The target was a DUF6916 domain-containing protein from Pseudoalteromonas.

Target: MEKYTFENLKSIEGQPLEIKSPDYQASLQISEVTYSPTNNEHWEGYIVYLKNTDTSNVPEQGNYMVSHPELGSVELFMCPNSPSEIEIIFSRKKVLNEP

Starting antibody Fv (chains H: and L:, each numbered sequentially; unprefixed residues are the target's): VH: QVQLPESGPRLVKPSETLSLTCSVSGESINNYNYYWTWIRQHPGKGLEWIGNIDDDGETDYSPSLKTRLTISIDTSKNQFYLRLNSATAADTAVYYCARLPRALWPGEFNGDGTMVWGQGTTVTVSS VL: DIVMTQSPLSLPVTPGEPASISCRSSQSRSQRGLRIFVDWYLQKPGQSPQLLIYLDSMRFSGVPDRFSGSGSGTYFTLKISRVEAEDVGVYYCMQSLQGKLTFGQGTKVEIK

Predicted structure:
Amino acid sequence: MEKYTFENLKSIEGQPLEIKSPDYQASLQISEVTYSPTNNEHWEGYIVYLKNTDTSNVPEQGNYMVSHPELGSVELFMCPNSPSEIEIIFSRKKVLNEP
Amino acid sequence: QVQLPESGPRLVKPSETLSLTCSVSGESINNYNYYWTWIRQHPGKGLEWIGNIDDDGETDYSPSLKTRLTISIDTSKNQFYLRLNSATAADTAVYYCARLPRALWPGEFNGDGTMVWGQGTTVTVSS
Amino acid sequence: DIVMTQSPLSLPVTPGEPASISCRSSQSRSQRGLRIFVDWYLQKPGQSPQLLIYLDSMRFSGVPDRFSGSGSGTYFTLKISRVEAEDVGVYYCMQSLQGKLTFGQGTKVEIK
């Protein structure tokens, strides 16, 4: 999770992520990395959108092992928006600098 | 553990102000991760959201109650409050306070992302 | 504003049988990244509501695995694979979008 920052994910936009569960395995291209509407001064909120080209095999919503050679492996919750678009939503507490 | 006891008068006369206090214990209410929430349940009916306040004092109110409703917060006392003006018999209900997570995101979720409820207090509006 | 509509409103069951409750939102916000997630609560007689399922399908700690949730878009389902006598009460779906809560009307589950 530490390496799955907005900056790192944005830098690999267009590259595939490896997605794995007991019943599902795919390599899905990152189509977009963007800040979410919930991003604010306290929470860093961002979304990774994945393109699914095999629209007859859409992953169910749930937890998946997500891997990338540069970022490592982490369990993330994935949500299909349509047969062709999958999203992974990130919400991370910001470390506040206090006086 | 976080606890949210509700307190205030259990009987309110019509046209008067219904006032309740939620006293938060086990953590600081001055926490940007949460909304501090009021919910009510009329006798034999379902749950109804009243409104929220955050740690900065920003409020969001149910449209049906908005014109009569004030929610406020006092972080130094670790409390937040409900005021409902011009009470009627239709305001008779069990009132709950709750801690609502600001974001219900998957991933590093470890239980802090679920809503915590008070035990509720019954308020009757009657002459 | 989002309206959550539950079906059925009354569900008599025999212990050991499965049960299914649905909840439909009047709309999702149409903006990408503002997805509706549904939580499911059980309010047992005389008690405060207790959380069963969050984020459509995630079982809360200590909730038996006979409870499961699913959903997408505007349609959400709570299933109980084998109803037990202790499962009686009123089930509510709830959504929270930017702090605004909306509850379904409730489904009363009772032993027939």
């Amino acid at each position: 999770m530490e390496k799955y920052t907005f900056e790192n994910l944005k830098s690999i936009e267009g590259q595939p992520l490896e997605i794995k569960s007991p019943d599902y395995q795919a390599s899905l291209q990152i189509s977009e990395v963007t800040y979410s509407p919930t991003n604010n001064e306290h929470w860093e909120g961002y979304i990774v959108y994945l393109k699914n080209t095999d629209t007859s095999n859409v992953p169910e919503q749930g937890n998946y092992m997500v891997s990338h050679p540069e970022l490592g492996s982490v369990e993330l919750f994935m949500c299909p928006n349509s047969p062709s678009e999958i999203e992974i939503i990130f919400s991370r507490k910001k470390v506040l600098n206090e006086p | 553990q976080v606890q949210l006891p509700e307190s205030g008068p259990r009987l309110v006369k019509p046209s008067e102000t219904l006032s309740l206090t939620c006293s938060v214990s086990g953590e600081s209410i001055n926490n940007y991760n949460y909304y501090w929430t009021w919910i009510r349940q009329h006798p034999g009916k379902g749950l109804e959201w009243i409104g929220n306040i955050d740690d900065d004092g920003e409020t969001d109110y149910s449209p049906s109650l908005k014109t009569r409703l004030t929610i406020s917060i006092d972080t130094s006392k670790n409390q937040f409050y409900l005021r409902l003006n011009s009470a009627t018999a239709a305001d008779t209900a069990v009132y709950y306070c709750a801690r609502l997570p600001r974001a219900l995101w998957p991933g590093e979720f470890n239980g802090d992302g679920t809503m915590v409820w008070g035990q509720g207090t019954t308020v009757t509006v009657s002459s | 504003d989002i309206v959550m509509t539950q079906s059925p409103l009354s569900l008599p069951v025999t212990p050991g049988e499965p049960a299914s409750i649905s909840c439909r939102s009047s709309q999702s916000r149409s903006q990408r990244g503002l997805r509706i997630f549904v939580d499911w609560y059980l309010q047992k007689p005389g008690q405060s509501p207790q959380l069963l399922i969050y984020l459509d399908s995630m079982r809360f700690s200590g909730v038996p695995d006979r409870f499961s949730g699913s959903g997408s878009g505007t349609y959400f389902t709570l299933k109980i694979s084998r109803v037990e006598a202790e499962d009686v009460g009123v089930y509510y779906c709830m959504q929270s979008l930017q702090g605004k809560l909306t509850f379904g009307q409730g489904t009363k589950v009772e032993i027939k």

All structures, and all gains, losses and neutral effects, were computed rather than measured.

For H:P106L, H:G107A and L:S57N together, the prediction was, in a word, better. In CDR-H3, H:L106 gave up the proline's packing on F77, which L:L55 now touched, while L:N57 hydrogen-bonded to the backbone of Q61. No substitution could be credited alone, and all were carried forward.

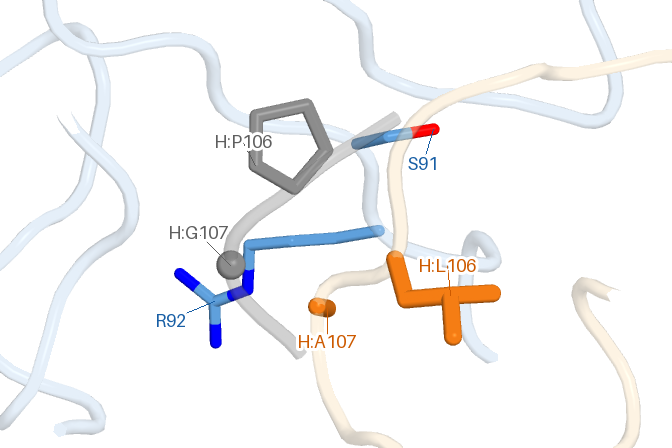
H:G107A and H:P106L near S91 and R92, with the old binder laid onto the new pose; old side chains are gray, new ones orange and target residues blue. Throughout, dashed lines are the polar contacts of just the one model drawn; only those that persist from model to model count as bonds in the text.

Set against the incumbent, the H:N31D, H:N33I and H:A107I mutant was indistinguishable in predicted binding. H:I33 packed on W43 and K93, and H:I107 on M1, L76 and F90, where their predecessors had made little contact. The added hydrophobic packing brought no net benefit, and the incumbent stayed.

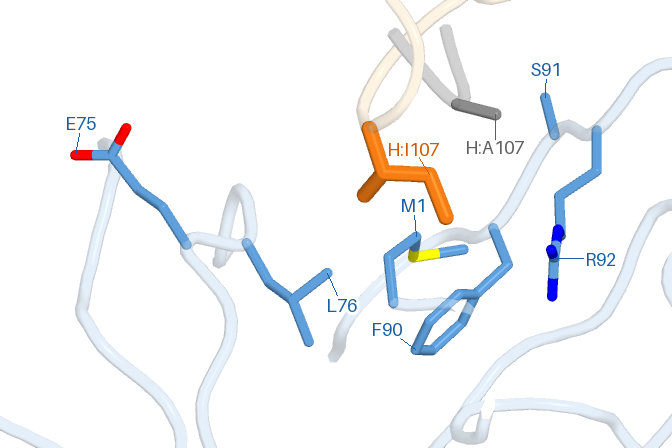
H:A107I among M1, L76 and F90.

With H:R102A and L:R32K engineered in, the antibody was predicted to be a far tighter partner. L:K32 preserved the arginine's salt bridges to E32 and E85. H:A102, replacing an arginine without steady contacts, packed on K93 and hydrogen-bonded to it backbone to backbone. Removing a bulky cation beside K93 may have let CDR-H3 settle closer. Both substitutions were kept.

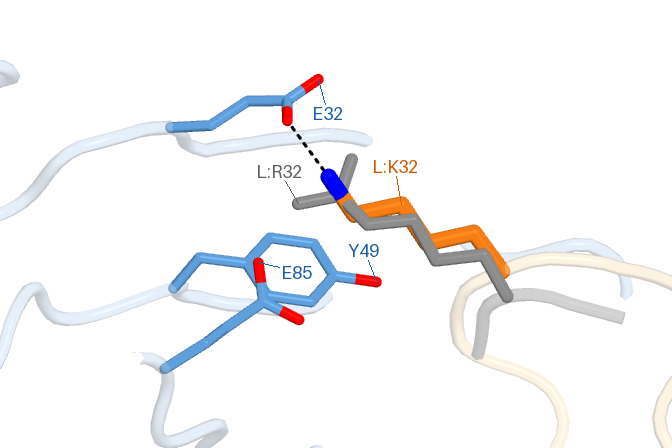
L:R32K with E32, Y49 and E85.

The computed verdict on H:Y32V, H:Y35K and L:L34M was far worse. Although L:M34 packed on P37, CDR-H1 lost its aromatic packing on V95, W43 and K93, and H:A102 lost its hold on K93. A lysine probably made a poor neighbour for that basic residue.

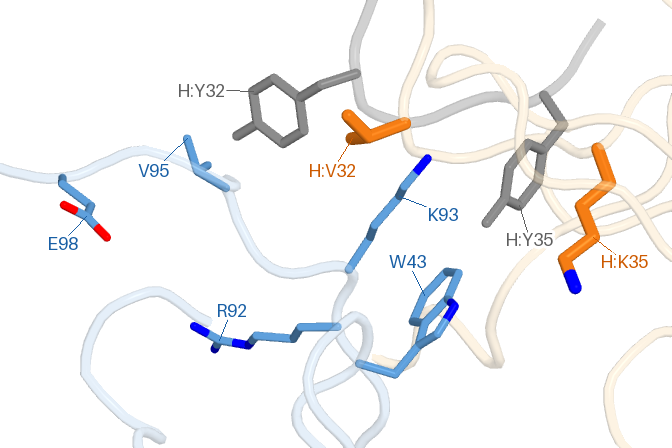
H:Y32V and H:Y35K near W43, K93 and V95.

Compared with the incumbent, L:F37I was far inferior in predicted binding. The CDR-L1 phenylalanine had spanned F77, C79 and I89, whereas isoleucine reached only F77. This hydrophobic patch appeared to need the breadth of a ring.

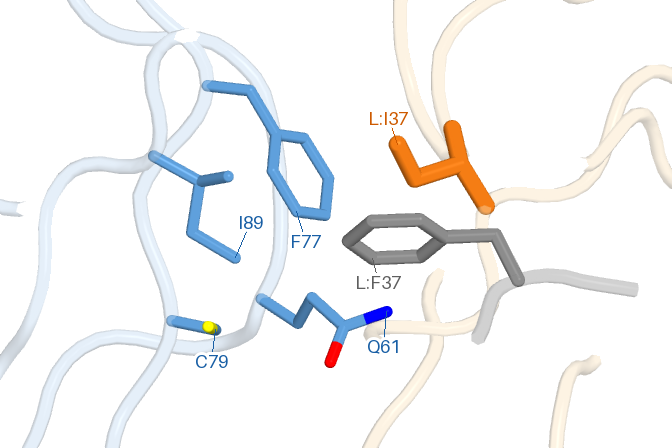
L:F37I against F77, C79 and I89.

Introducing H:Y32D, H:L104I and L:N57H gave what was predicted to be a far looser partner. The original residues had engaged V95, I89, S91 and Q61, but the mutant could not be placed reliably on the target, so the responsible change remained unknown.

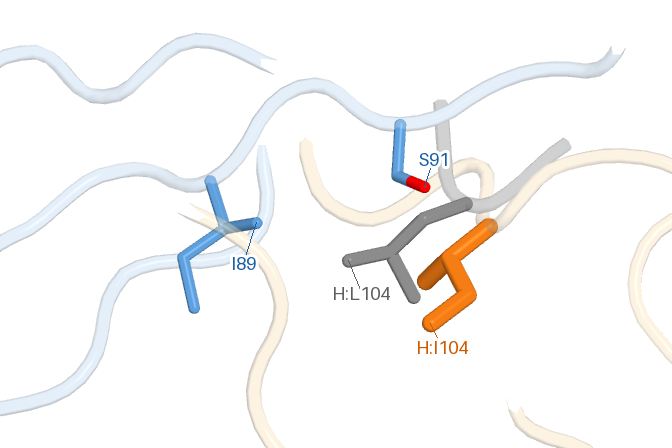
H:L104I near I89 and S91, with the mutant laid onto the earlier design's pose.

H:D54E could be summed up as worse in the model. The longer CDR-H2 side chain kept the salt bridge to K93 and added packing, so the contacts did not explain the loss. Ordering a more flexible side chain may have carried a cost.

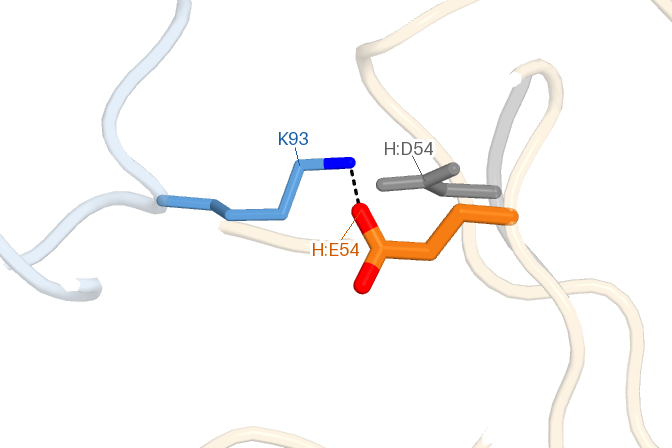
H:D54E beside K93.

The L:L34F, L:L55F and L:D56M mutant was computed to bind far less well than the incumbent. L:F34 packed on T38 and L:F55 retained the leucine's contacts, but methionine could not reproduce the hydrogen bond from L:D56 to Q61. That amide presumably preferred a polar partner in CDR-L2.

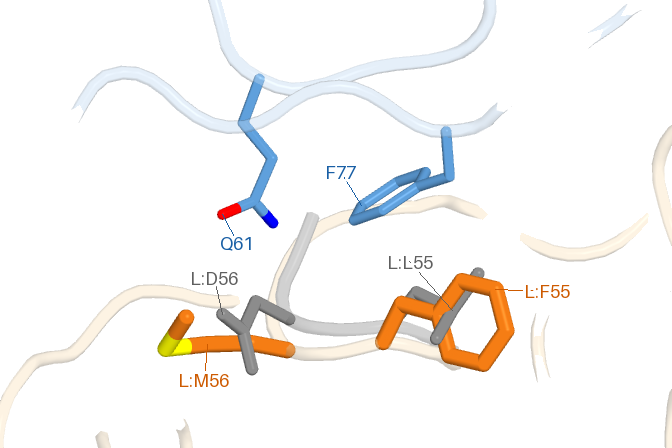
L:L55F and L:D56M beside Q61 and F77.

Building in H:A103S and L:F37Y was predicted to loosen binding greatly. H:S103 gained a hydrogen bond to the S91 backbone, but H:A102 disengaged from K93 and L:Y37 no longer packed on I89. The tyrosine's hydroxyl may have suited the nonpolar patch poorly.

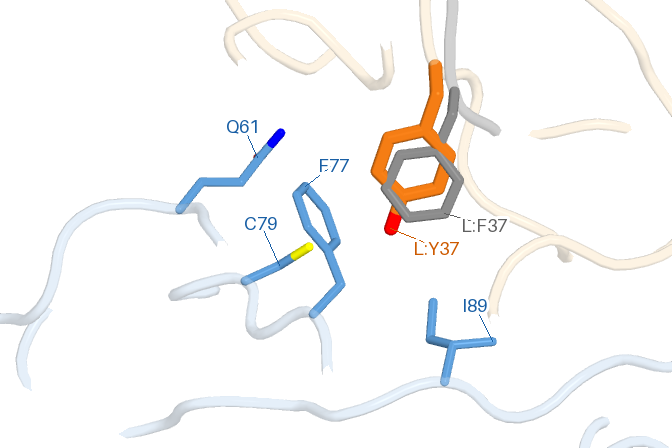
L:F37Y with F77, C79 and I89.

For H:N33D, L:K32R and L:S96N, the one-word forecast was better. The restored arginine engaged E32, E85 and Y49 as lysine had, and the other new residues made no steady contact. L:R35 gained a hydrogen bond to the P80 backbone while H:E108 lost a salt bridge to R92, leaving no clear explanation. This mutant became the incumbent.

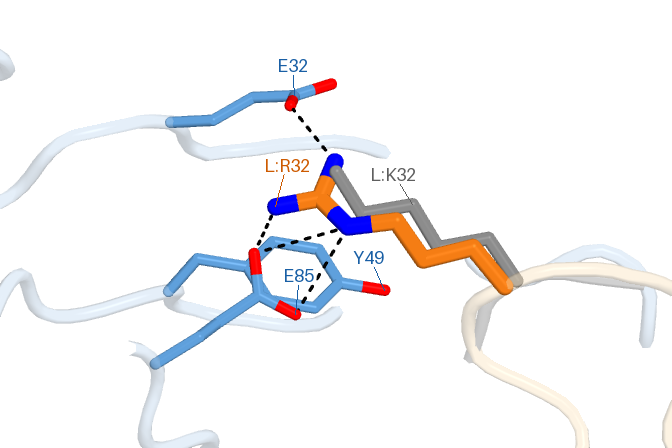
L:K32R with E32, Y49 and E85.

Set against that design, H:A102S was superior in predicted binding and was kept. Serine held K93 as alanine had, while H:W105 gained packing on M1, E44 and Y46. Some contacts disappeared, including a salt bridge from H:D55 to K93. The benefit was probably indirect, through a reseating of CDR-H3.

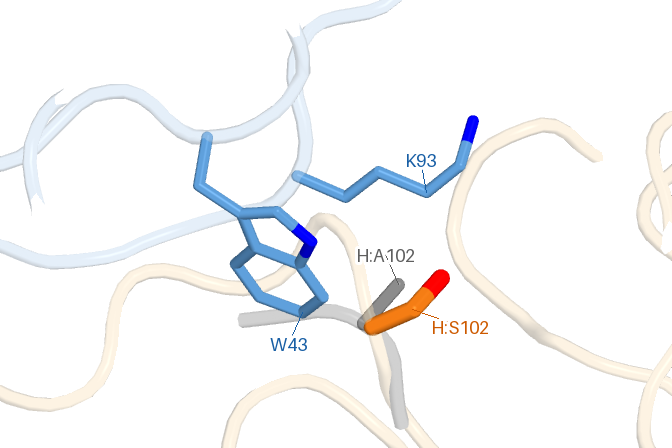
H:A102S near W43 and K93.

With H:L106H and L:Q98R installed, the modelled partnership was far looser. H:H106 hydrogen-bonded to N63 and E75 in place of the leucine's backbone bond to S91, and H:W105 lost its recently gained packing. In CDR-L3, L:R98 still touched W43 but lacked the glutamine's hydrogen bond to the T38 backbone. The new polar contacts apparently did not compensate.

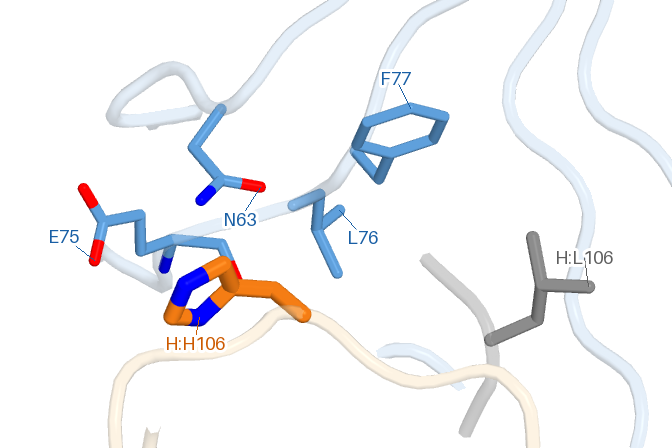
L106H of the heavy chain near N63, E75 and L76, with the old binder laid onto the new pose.

The prediction for H:S102G, L:R32Y and L:D56N came to far worse. Glycine let go of K93, the uncharged tyrosine forfeited the salt bridges to E32 and E85, and asparagine only grazed Q61. Any of these losses could have contributed.

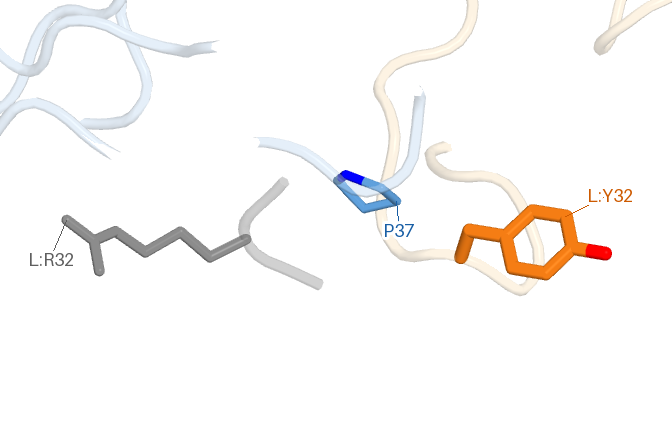
L:R32Y near P37, with the old binder laid onto the new pose.

Relative to the incumbent, the H:E108D, L:L55M and L:D56N mutant showed far inferior computed binding. L:M55 preserved the leucine's contacts, but the shorter H:D108 left M1, and H:W105 lost E44 and Y46. L:N56 again failed to hydrogen-bond to Q61, suggesting that the carboxylate mattered beyond mere polarity.

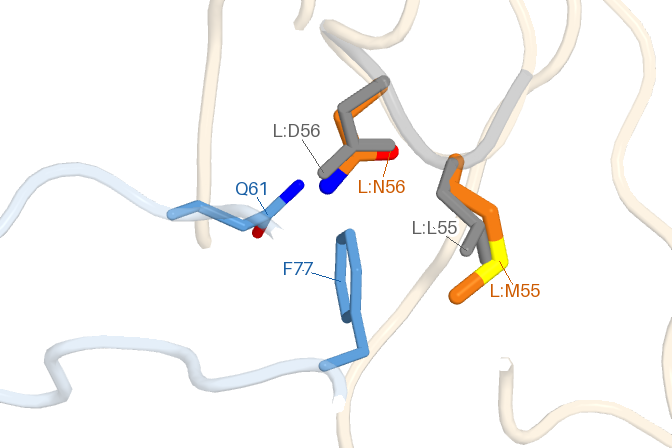
L:L55M and L:D56N beside Q61 and F77.

Once H:A103S and H:A107G were introduced, the target was expected to find the antibody a looser partner. H:S103 packed on R92, but H:G107 lost the alanine's packing on F90 and its backbone hydrogen bonds to F77 and I89. Glycine can form such bonds, so their loss suggested a more flexible or displaced loop.

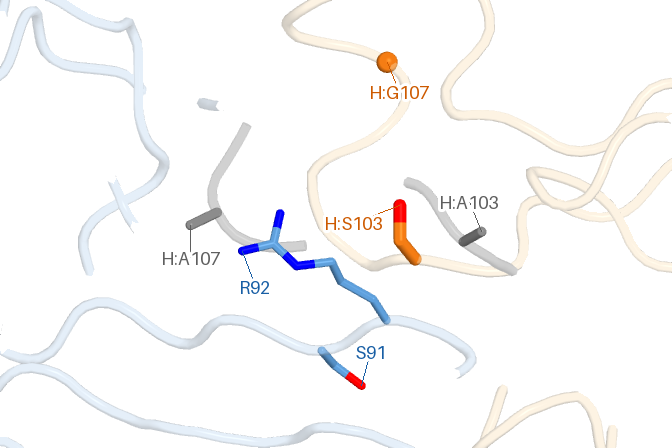
H:A107G and H:A103S near S91 and R92, with the old binder laid onto the new pose.

In short, H:Y35F, L:G33S and L:R35K were together predicted to be far worse. H:F35 packed as tyrosine had, but L:S33 lost the glycine's backbone hydrogen bond to Y49. L:K35 kept N81 and the E87 salt bridge while losing hydrogen bonds to Q61 and the P80 backbone. An ammonium group probably could not span the network that the broader guanidinium had served.

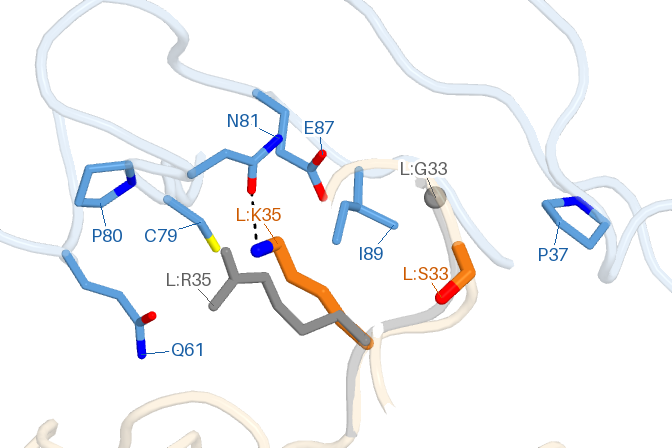
L:R35K and L:G33S near Q61, P80, N81 and E87.

Weighed against the incumbent, the H:S102Y, L:R35V and L:Q98W mutant was far inferior in modelled binding. The pose shifted, and H:Y102 left K93 for N40 and W43. L:V35 retained only packing on I89, and L:W98 lost the hydrogen bond to T38. Added bulk and the loss of the arginine's polar network were both plausible causes.

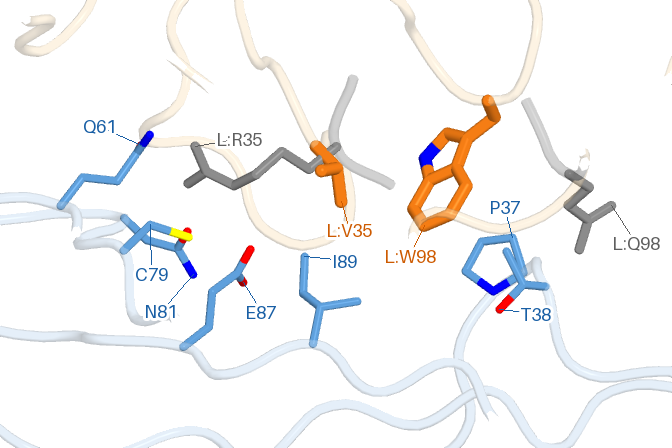
L:R35V and L:Q98W near T38, Q61, N81, E87 and I89.

The overall best was the design completed by H:A102S, which had a confidently modelled interface and was predicted to bind far better than the start. It carried H:N33D, H:R102S, H:P106L, H:G107A, L:S57N and L:S96N.

Final sequence: VH: QVQLPESGPRLVKPSETLSLTCSVSGESINNYDYYWTWIRQHPGKGLEWIGNIDDDGETDYSPSLKTRLTISIDTSKNQFYLRLNSATAADTAVYYCARLPSALWLAEFNGDGTMVWGQGTTVTVSS VL: DIVMTQSPLSLPVTPGEPASISCRSSQSRSQRGLRIFVDWYLQKPGQSPQLLIYLDNMRFSGVPDRFSGSGSGTYFTLKISRVEAEDVGVYYCMQNLQGKLTFGQGTKVEIK

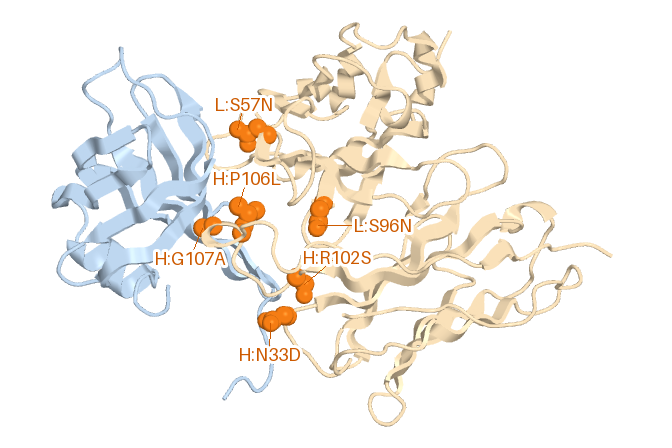
The final complex, with the target pale blue, the binder pale orange and side chains that differ from the start as orange spheres.

The predictions favored a CDR-H3 that paired its backbone with the target's strands at F77, I89, S91 and K93. That arrangement went with a small residue at H:102, serine in preference to alanine, along with H:L106, H:A107 and a broadly packed H:W105. Around K93, the short acid H:D54 was preferred to glutamate, with an aromatic ring at H:35 and H:Y32 nearby on V95.

On the light chain, the models favored phenylalanine at L:37 over F77, C79 and I89, a cation at L:32 facing E32 and E85, and arginine at L:35 for Q61, P80, N81 and E87. L:D56 and L:N57 suited Q61, L:G33 suited Y49, and L:Q98 suited T38.

The clearest predicted liabilities, each tested alone, were isoleucine at L:37 and glutamate at H:54. Glycine at H:102 or H:107, tyrosine at H:102, serine at H:103 and replacements of L:R35 or L:D56 also appeared in weaker mutants, though always alongside other substitutions.